# A nanobody at the surface of mannosyltransferase OCH1

The starting design is a nanobody that rests its CDR1 and CDR3 loops against helices and adjoining loops of mannosyltransferase OCH1 from Enterobacterales. All structures and outcomes here are computed predictions, not laboratory measurements. Residues are numbered sequentially along each chain, without an antibody numbering scheme.

Target sequence: MNIPKVIHMVWIGDESRRPDTLINSWRDKNPEWKIKVWGNRELAETRWINHAHINSMKPRSLAGVADMMRYEILLREGGFAVDADTCCIRPLADWLFDSQVCVAWENEIIRPGVLANGYLAAEPEAALISEVILTIKNKPSVVDNLPWITTGPKTLTDTVNRLNYANITRWPSHYFIPHHFTGTKYLGNGNIFAYQLWGSTRDINDQLADIAL

Starting nanobody: QVQLVESGGGLVQAGGSLRLSCAASGFTSRLQVMAWFRRAPGKEREFVAAIDWQDGSTYYTDSVKGRFTISRDHAKNTVSLQMNSLRPEDTAVYYCAREVIYINIVSEESYRYWGQGTRVTVSA

This is the structural model for those sequences.
Amino acid sequence: MNIPKVIHMVWIGDESRRPDTLINSWRDKNPEWKIKVWGNRELAETRWINHAHINSMKPRSLAGVADMMRYEILLREGGFAVDADTCCIRPLADWLFDSQVCVAWENEIIRPGVLANGYLAAEPEAALISEVILTIKNKPSVVDNLPWITTGPKTLTDTVNRLNYANITRWPSHYFIPHHFTGTKYLGNGNIFAYQLWGSTRDINDQLADIAL
Amino acid sequence: QVQLVESGGGLVQAGGSLRLSCAASGFTSRLQVMAWFRRAPGKEREFVAAIDWQDGSTYYTDSVKGRFTISRDHAKNTVSLQMNSLRPEDTAVYYCAREVIYINIVSEESYRYWGQGTRVTVSA
Repeated sequence: MNIPKVIHMVWIGDESRRPDTLINSWRDKNPEWKIKVWGNRELAETRWINHAHINSMKPRSLAGVADMMRYEILLREGGFAVDADTCCIRPLADWLFDSQVCVAWENEIIRPGVLANGYLAAEPEAALISEVILTIKNKPSVVDNLPWITTGPKTLTDTVNRLNYANITRWPSHYFIPHHFTGTKYLGNGNIFAYQLWGSTRDINDQLADIAL
Repeated sequence: QVQLVESGGGLVQAGGSLRLSCAASGFTSRLQVMAWFRRAPGKEREFVAAIDWQDGSTYYTDSVKGRFTISRDHAKNTVSLQMNSLRPEDTAVYYCAREVIYINIVSEESYRYWGQGTRVTVSA
């Protein structure tokens, strides 16, 4: 499989609050990987396939905007897209990236069957990624329900299931999400590469820049 | 193995017509914009025309508007450029280019994928 060694993160809105310590944790653990952070300039200057839905989502949820950017970034560049509110604690192993698309389960205990689009890797122009983008494009609205349904994990999960997509690796959630926002811990049997702080879900995005590691 | 292959170039008298074709192979997504650029002798490569695959929107540089028509074939994953009323100043190597998302549709820096080019010569 040929997933490029580039980590993508999206941080839009108040860039003075960007969590550079968290972003640097990924750089420090993975020196062979390129780190790309997509900010307000890139959002404004790129002609997105879903530009209409991005515009309608902007006043509602920057997390939903980031969802749509993430899919299109992966369409163009491939690589590993991760939420910016995550801390990498272990170097990424090459064996993680053994399918055309690789993605974490959100939590097999609390939310069985839901994929987390906050840890999504793909080859450039992977067919699943193009289908997610088209599924969103064909919606009359992305602001008629919560973003996790209209652009996020539910849309990704439903698309994978509808296609019965075969060339996909689903990581155990504890690789990247050992702590769910509900308080549930799932540490599995050892491999933990990162953890998530749930910035948007916990309404703590403004505090992320103050975290010392 | 992704590839763009142009065809249809040649020698034509001023006022004549040519049709260029570009076949895209090895790409798995049709979420694309495809474009024609050209390089005249001694000049930089310049934008000619583009088509957005999703909504069919077309874009043309001013000097070719009304004379050139870009079109797409979804089944063959091919873009074509119908060039009518050709002028000696249209003499150039014509390049096919492709991208999925872009900052500036007329800028060659927006495109990662390029063909090798096909030569068009328009004699007086």

In CDR1, L31 lies in a largely hydrophobic patch formed by target I49, L75, S130, I133 and L134. In CDR3, I101 sits among target T46, W48, I49, E72 and R76. Salt bridges join binder R98 to target E125 and binder E99 to target R76. Each trial makes substitutions in the parent sequence, meaning the best nanobody so far, and is judged against it.

## Trial 1: T28→I

Owing to T28→I, the predicted complex weakens greatly. In the parent, this CDR1 threonine hydrogen-bonds to the backbone of target E125. Isoleucine lacks the hydroxyl, which may be why the variant cannot be placed reliably on the target. The parent sequence stays.

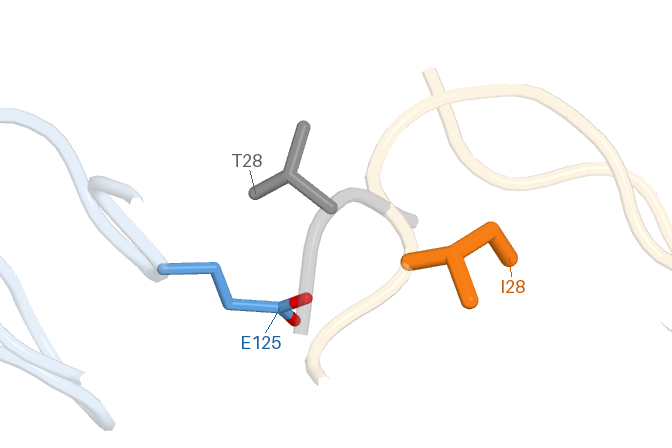
T28→I beside target E125, with the old side chain gray, the new one orange and the target blue. Here and below, any dashes link polar atoms that lie close in one sampled model; the text follows the consensus of the predictions, so the two can differ.

## Trial 2: F27→N + E99→W

For F27→N + E99→W, the predicted consequence is a large loss of binding. Binder F27 only grazes target E125, whereas E99 pairs with target R76 through a charge that tryptophan lacks. No dependable binding mode emerges, and neither substitution can be blamed alone. Both are dropped.

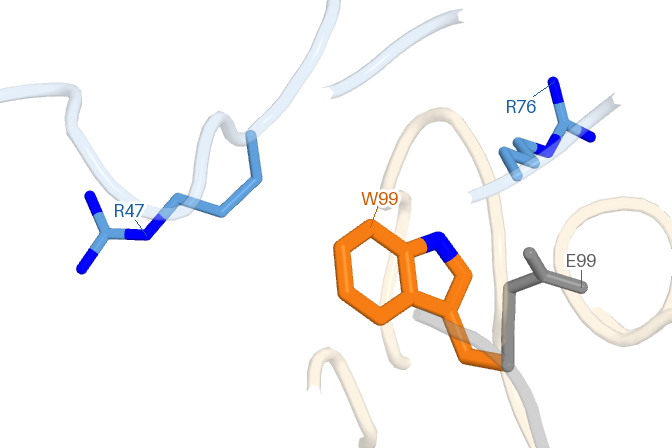
E99→W laid onto the parent's pose, with target R47 and R76.

## Trial 3: R112→W

What R112→W does is sharply reduce predicted binding. This CDR3 arginine lies against target R76 and hydrogen-bonds to its backbone, despite their like charges. Tryptophan removes the repulsion but leaves the placement uncertain, suggesting that the arginine's contacts outweigh their electrostatic cost. R112 is retained.

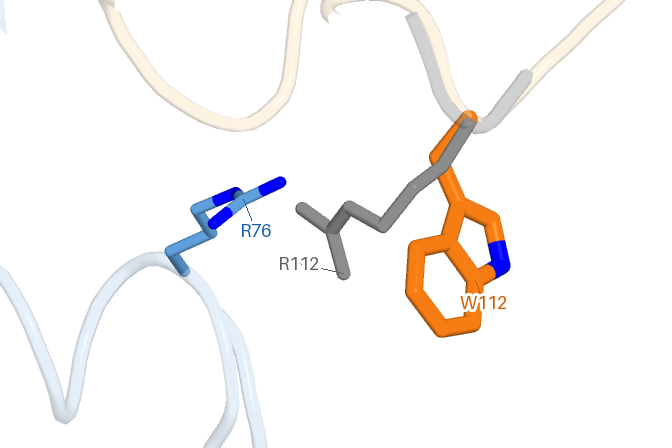
R112→W superimposed on the parent's pose, beside target R76.

## Trial 4: E99→P

In the predictions, E99→P appears to compromise binding severely. Proline cannot form the salt bridge to target R76, and it also restricts the CDR3 backbone. Either effect could explain the lack of a well-defined complex, and the substitution is discarded.

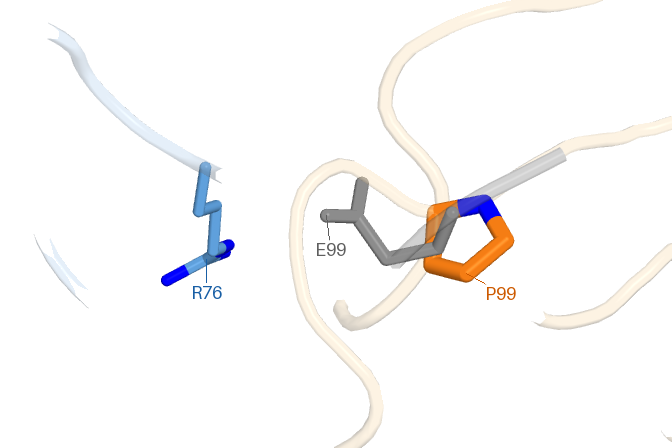
E99→P laid onto the parent's pose, beside target R76.

## Trial 5: R98→L + V100→A

The R98→L + V100→A variant is predicted to associate far less readily than the parent sequence. Leucine gives up the charge that pairs with target E125, while alanine shortens a side chain that rests on target L75 and R76. The two costs cannot be separated, and the variant, which has no settled orientation, is set aside.

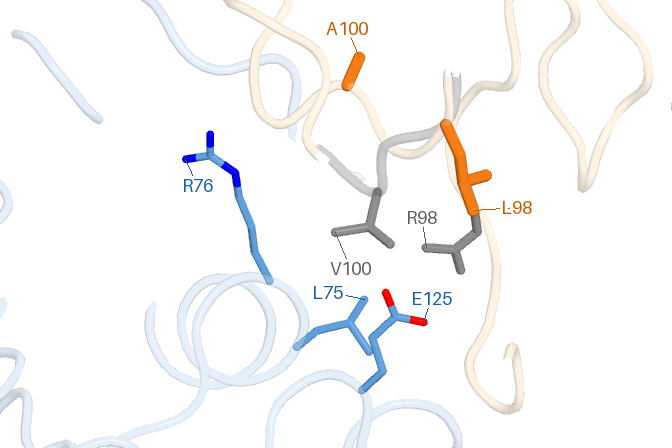
R98→L + V100→A overlaid on the parent's pose, with target L75, R76 and E125.

## Trial 6: E99→T + I101→G

With E99→T + I101→G, the modelled complex weakens greatly and loses its defined geometry. Threonine removes the charge facing target R76. Glycine removes the whole side chain from the pocket around target W48 and may loosen CDR3 as well. Either could contribute, and the parent sequence stands.

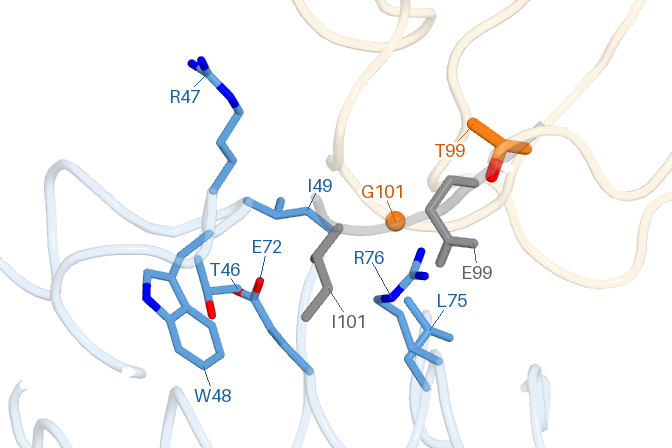
E99→T + I101→G among target T46, R47, W48, I49, E72, L75 and R76.

## Trial 7: L31→D

The consequence of L31→D is a steep loss in predicted binding. Leucine suits the nonpolar side chains of target I49, L75, I133 and L134. Aspartate would probably pay heavily to shed its water there, and no credible arrangement is found for it. Leucine stays.

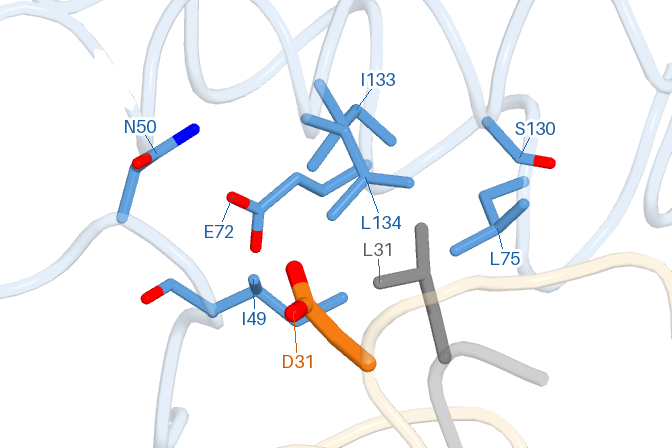
L31→D laid onto the parent's pose, with target I49, N50, E72, L75, S130, I133 and L134.

## Trial 8: S29→A

The effect of S29→A is to cut predicted binding drastically. The CDR1 serine leans on target E125, while the alanine variant cannot be positioned with confidence. That modest contact does not explain so large a change. The substitution is not kept.

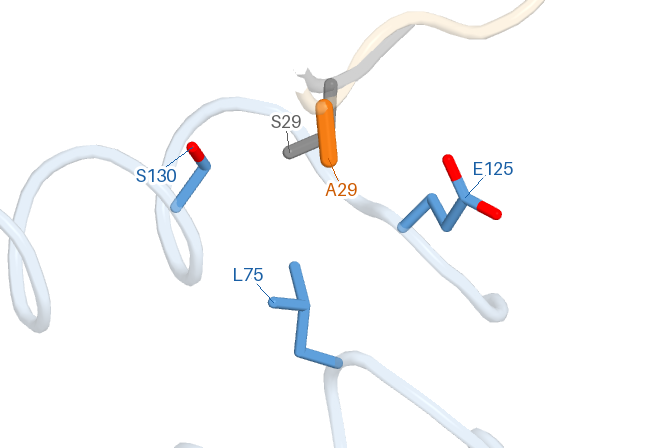
S29→A near target L75, E125 and S130.

## Trial 9: S29→F + I101→L

As modelled, S29→F + I101→L appears to impair binding badly. Phenylalanine puts a large nonpolar ring where serine meets target E125, and leucine changes the branching of the side chain beside target W48. Either might fit poorly, but there is no trustworthy structure to show which. Neither is carried forward.

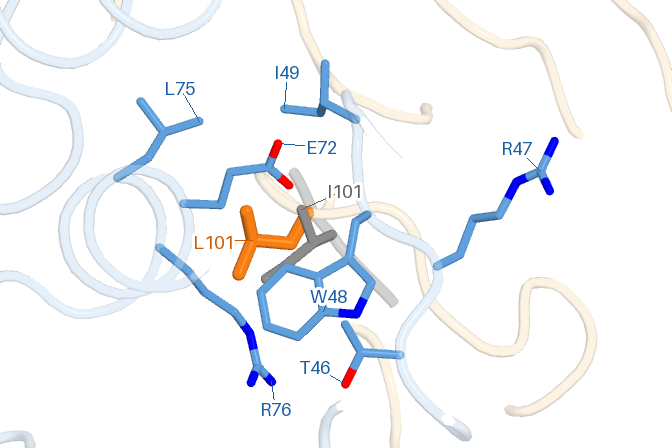
I101→L overlaid on the parent's pose, among target T46, R47, W48, I49, E72, L75 and R76.

## Trial 10: F27→T + Q54→S

The F27→T + Q54→S variant is expected to associate much less readily than the parent sequence. Binder F27 only brushes target E125, and Q54, in CDR2, scarcely reaches target L134 and K137. These light contacts do not account for the loss of a clear binding mode. The pair is dropped.

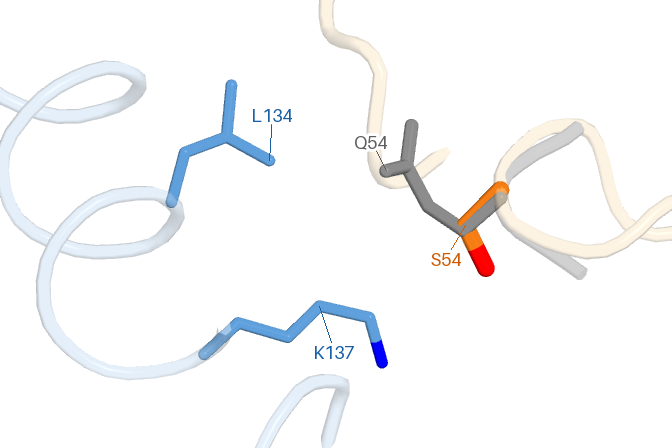
Q54→S laid onto the parent's pose, with target L134 and K137.

## Trial 11: V100→T + Y102→R

Owing to V100→T + Y102→R, the predicted complex weakens markedly. Threonine brings a hydroxyl to the contact with target L75 and R76. Arginine replaces a tyrosine that lies against target R47 and shares a backbone hydrogen bond with it. Buried polarity or charge repulsion could be responsible, although the new geometry is unresolved. The parent sequence is unchanged.

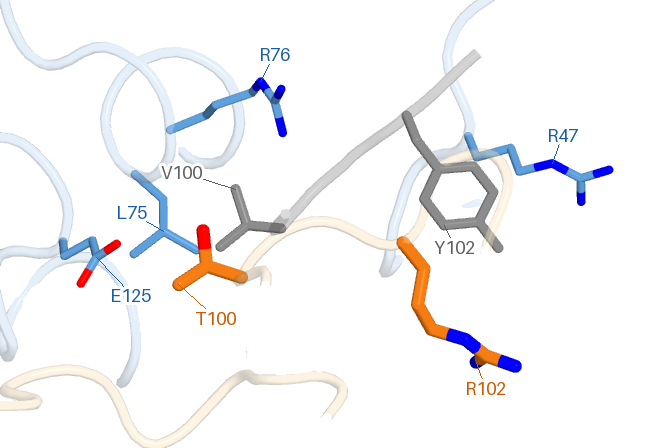
V100→T + Y102→R with target R47, L75, R76 and E125.

## Trial 12: S29→H + L31→F

For S29→H + L31→F, the predicted consequence is a gain in binding. Where serine only rests on target E125, histidine hydrogen-bonds to it and also reaches target L75 and S130. Phenylalanine covers the same hydrophobic patch as leucine with a larger surface. Elsewhere, D52 and D55 of CDR2 gain salt bridges to target R47.

A fuller fit of CDR1 plausibly underlies the gain, though the credit belongs to the pair. This variant becomes the parent sequence.

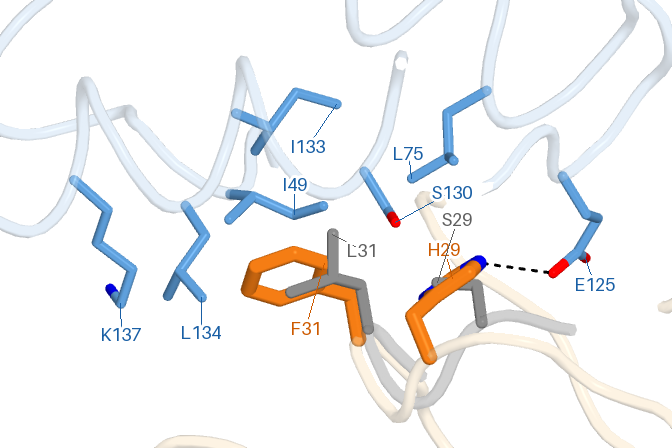
S29→H + L31→F against target I49, L75, E125, S130, I133, L134 and K137.

## Trial 13: E99→T + S110→E

What E99→T + S110→E does is boost predicted binding. Binder T99 keeps only a glancing contact with target R76, but position 110, previously just within reach, now supplies the salt bridge. Binder F31 gains contact with target K137, while binder T28 loses its hydrogen bond to the target E125 backbone.

Earlier substitutions at position 99 remove the acid without replacing it, so the target's R76 seems to favor an acidic partner that can come from either position. Both substitutions are carried forward.

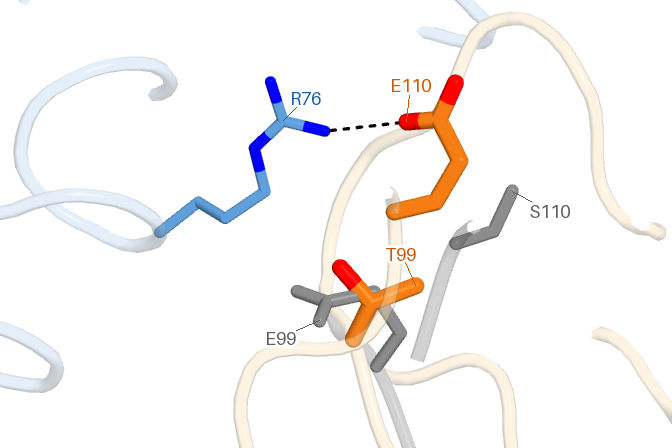
E99→T + S110→E around target R76.

## Trial 14: V106→E

In the predictions, V106→E appears to improve binding. Neither valine nor glutamate at this CDR3 position touches the target consistently, so the contacts do not explain the result. E106 joins the parent sequence.

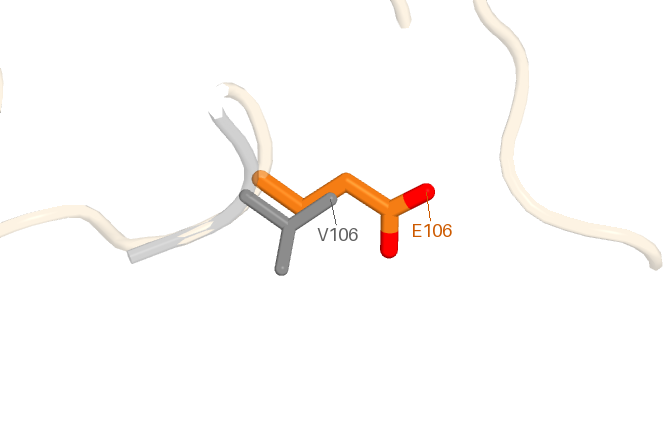
V106→E, with no target residue close enough to be drawn.

## Trial 15: H29→W + Q54→I

The H29→W + Q54→I variant is predicted to associate far less readily than the parent sequence. Tryptophan loses the hydrogen bond to target E125 and lies on target I49, L75, I133 and L134, largely the patch used by binder F31. Isoleucine gives up glutamine's contact with target I49 and its hydrogen bond to target K137, and only skims target R47. Binder F31 also loses touch with that lysine.

Lost hydrogen bonds and competition for one patch may both contribute. Neither substitution is kept.

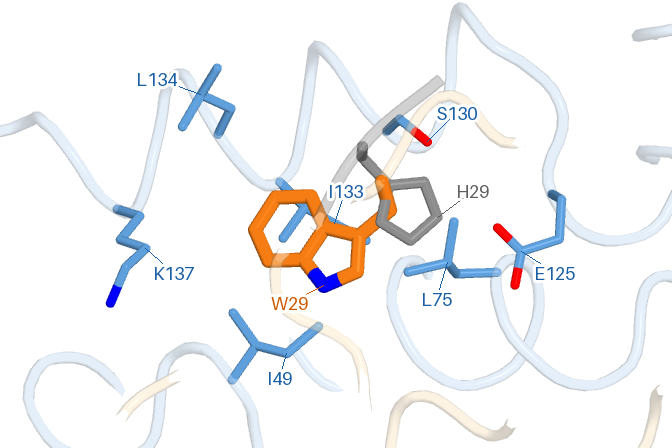
H29→W with target I49, L75, E125, S130, I133, L134 and K137.

## Trial 16: F27→Y + I101→Y

With F27→Y + I101→Y, the computed complex weakens greatly and has no reliable geometry. Binder F27, which now rests on target E125, acquires a hydroxyl, while position 101 acquires a ring that may be too large for the pocket around target W48. The effects are not isolated, and the parent sequence stays.

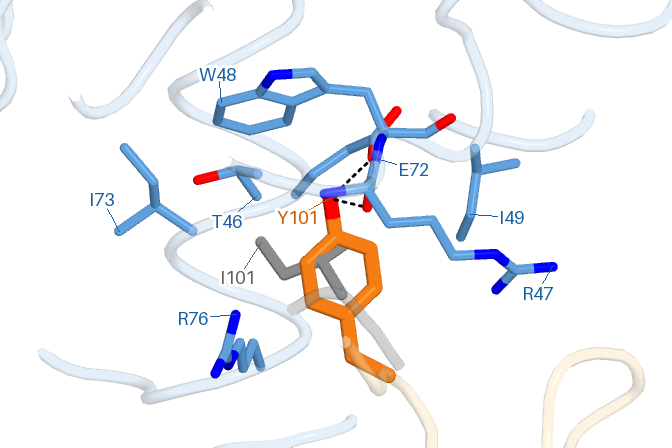
I101→Y among target T46, R47, W48, I49, E72, I73 and R76.

## Trial 17: H29→G + I101→L

The consequence of H29→G + I101→L is a large loss in predicted binding. Glycine keeps none of histidine's contacts with target L75, E125 and S130. Leucine stays in the pocket and gains a backbone hydrogen bond to target R76, but no longer reaches target I49. Binder F31 parts from target K137, while binder R30 picks up target S130, E131 and L134.

The new contacts suggest a shifted CDR1 and apparently fail to repay the losses. The pair is discarded.

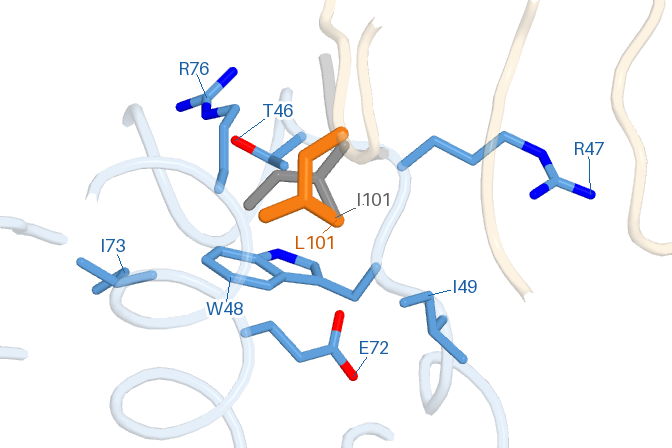
I101→L among target T46, R47, W48, I49, E72, I73 and R76.

## The resulting design

The best design is that of trial 14, which carries S29→H + L31→F + E99→T + V106→E + S110→E. It ranks far above the starting design, and its interface is predicted with confidence.

Final nanobody: QVQLVESGGGLVQAGGSLRLSCAASGFTHRFQVMAWFRRAPGKEREFVAAIDWQDGSTYYTDSVKGRFTISRDHAKNTVSLQMNSLRPEDTAVYYCARTVIYINIESEEEYRYWGQGTRVTVSA

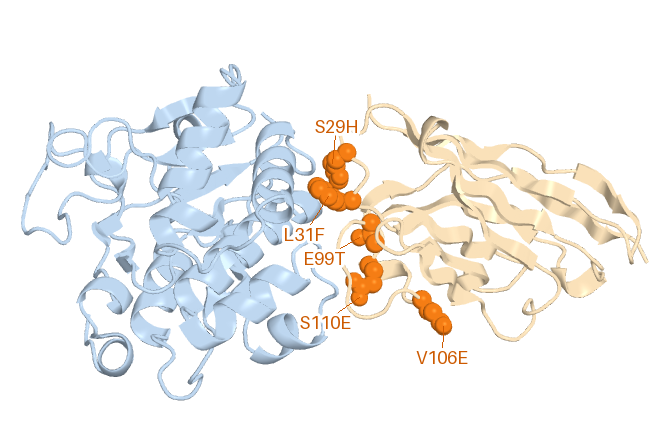
The whole final complex, with the target pale blue, the binder pale orange and side chains that differ from the start as orange spheres.

## What this target wants from a binder

The predictions favor two hydrophobic anchors. One is binder position 31, where phenylalanine covers target I49, I133 and L134. The other is isoleucine at position 101, in the pocket around target W48, supported by binder V100, Y102 and I103. Alongside F31, position 29 does best with histidine, which both fills space and hydrogen-bonds to target E125.

Around these anchors, the predictions favor complementary polar partners: binder R98 for target E125, binder D52 and D55 for target R47, binder Q54 for target K137, and an acid for target R76, best supplied by E110 together with T99. Glutamate is also preferred to valine at position 106, for no evident structural reason.

The predictions argue against placing a charge in the hydrophobic patch or removing a salt bridge without a replacement. T28→I, S29→A and R112→W are each costly in the starting design. Every variant that replaces F27, Q54, V100 or I101 also fares much worse, although always with a second substitution, so these residues are best kept until tested singly.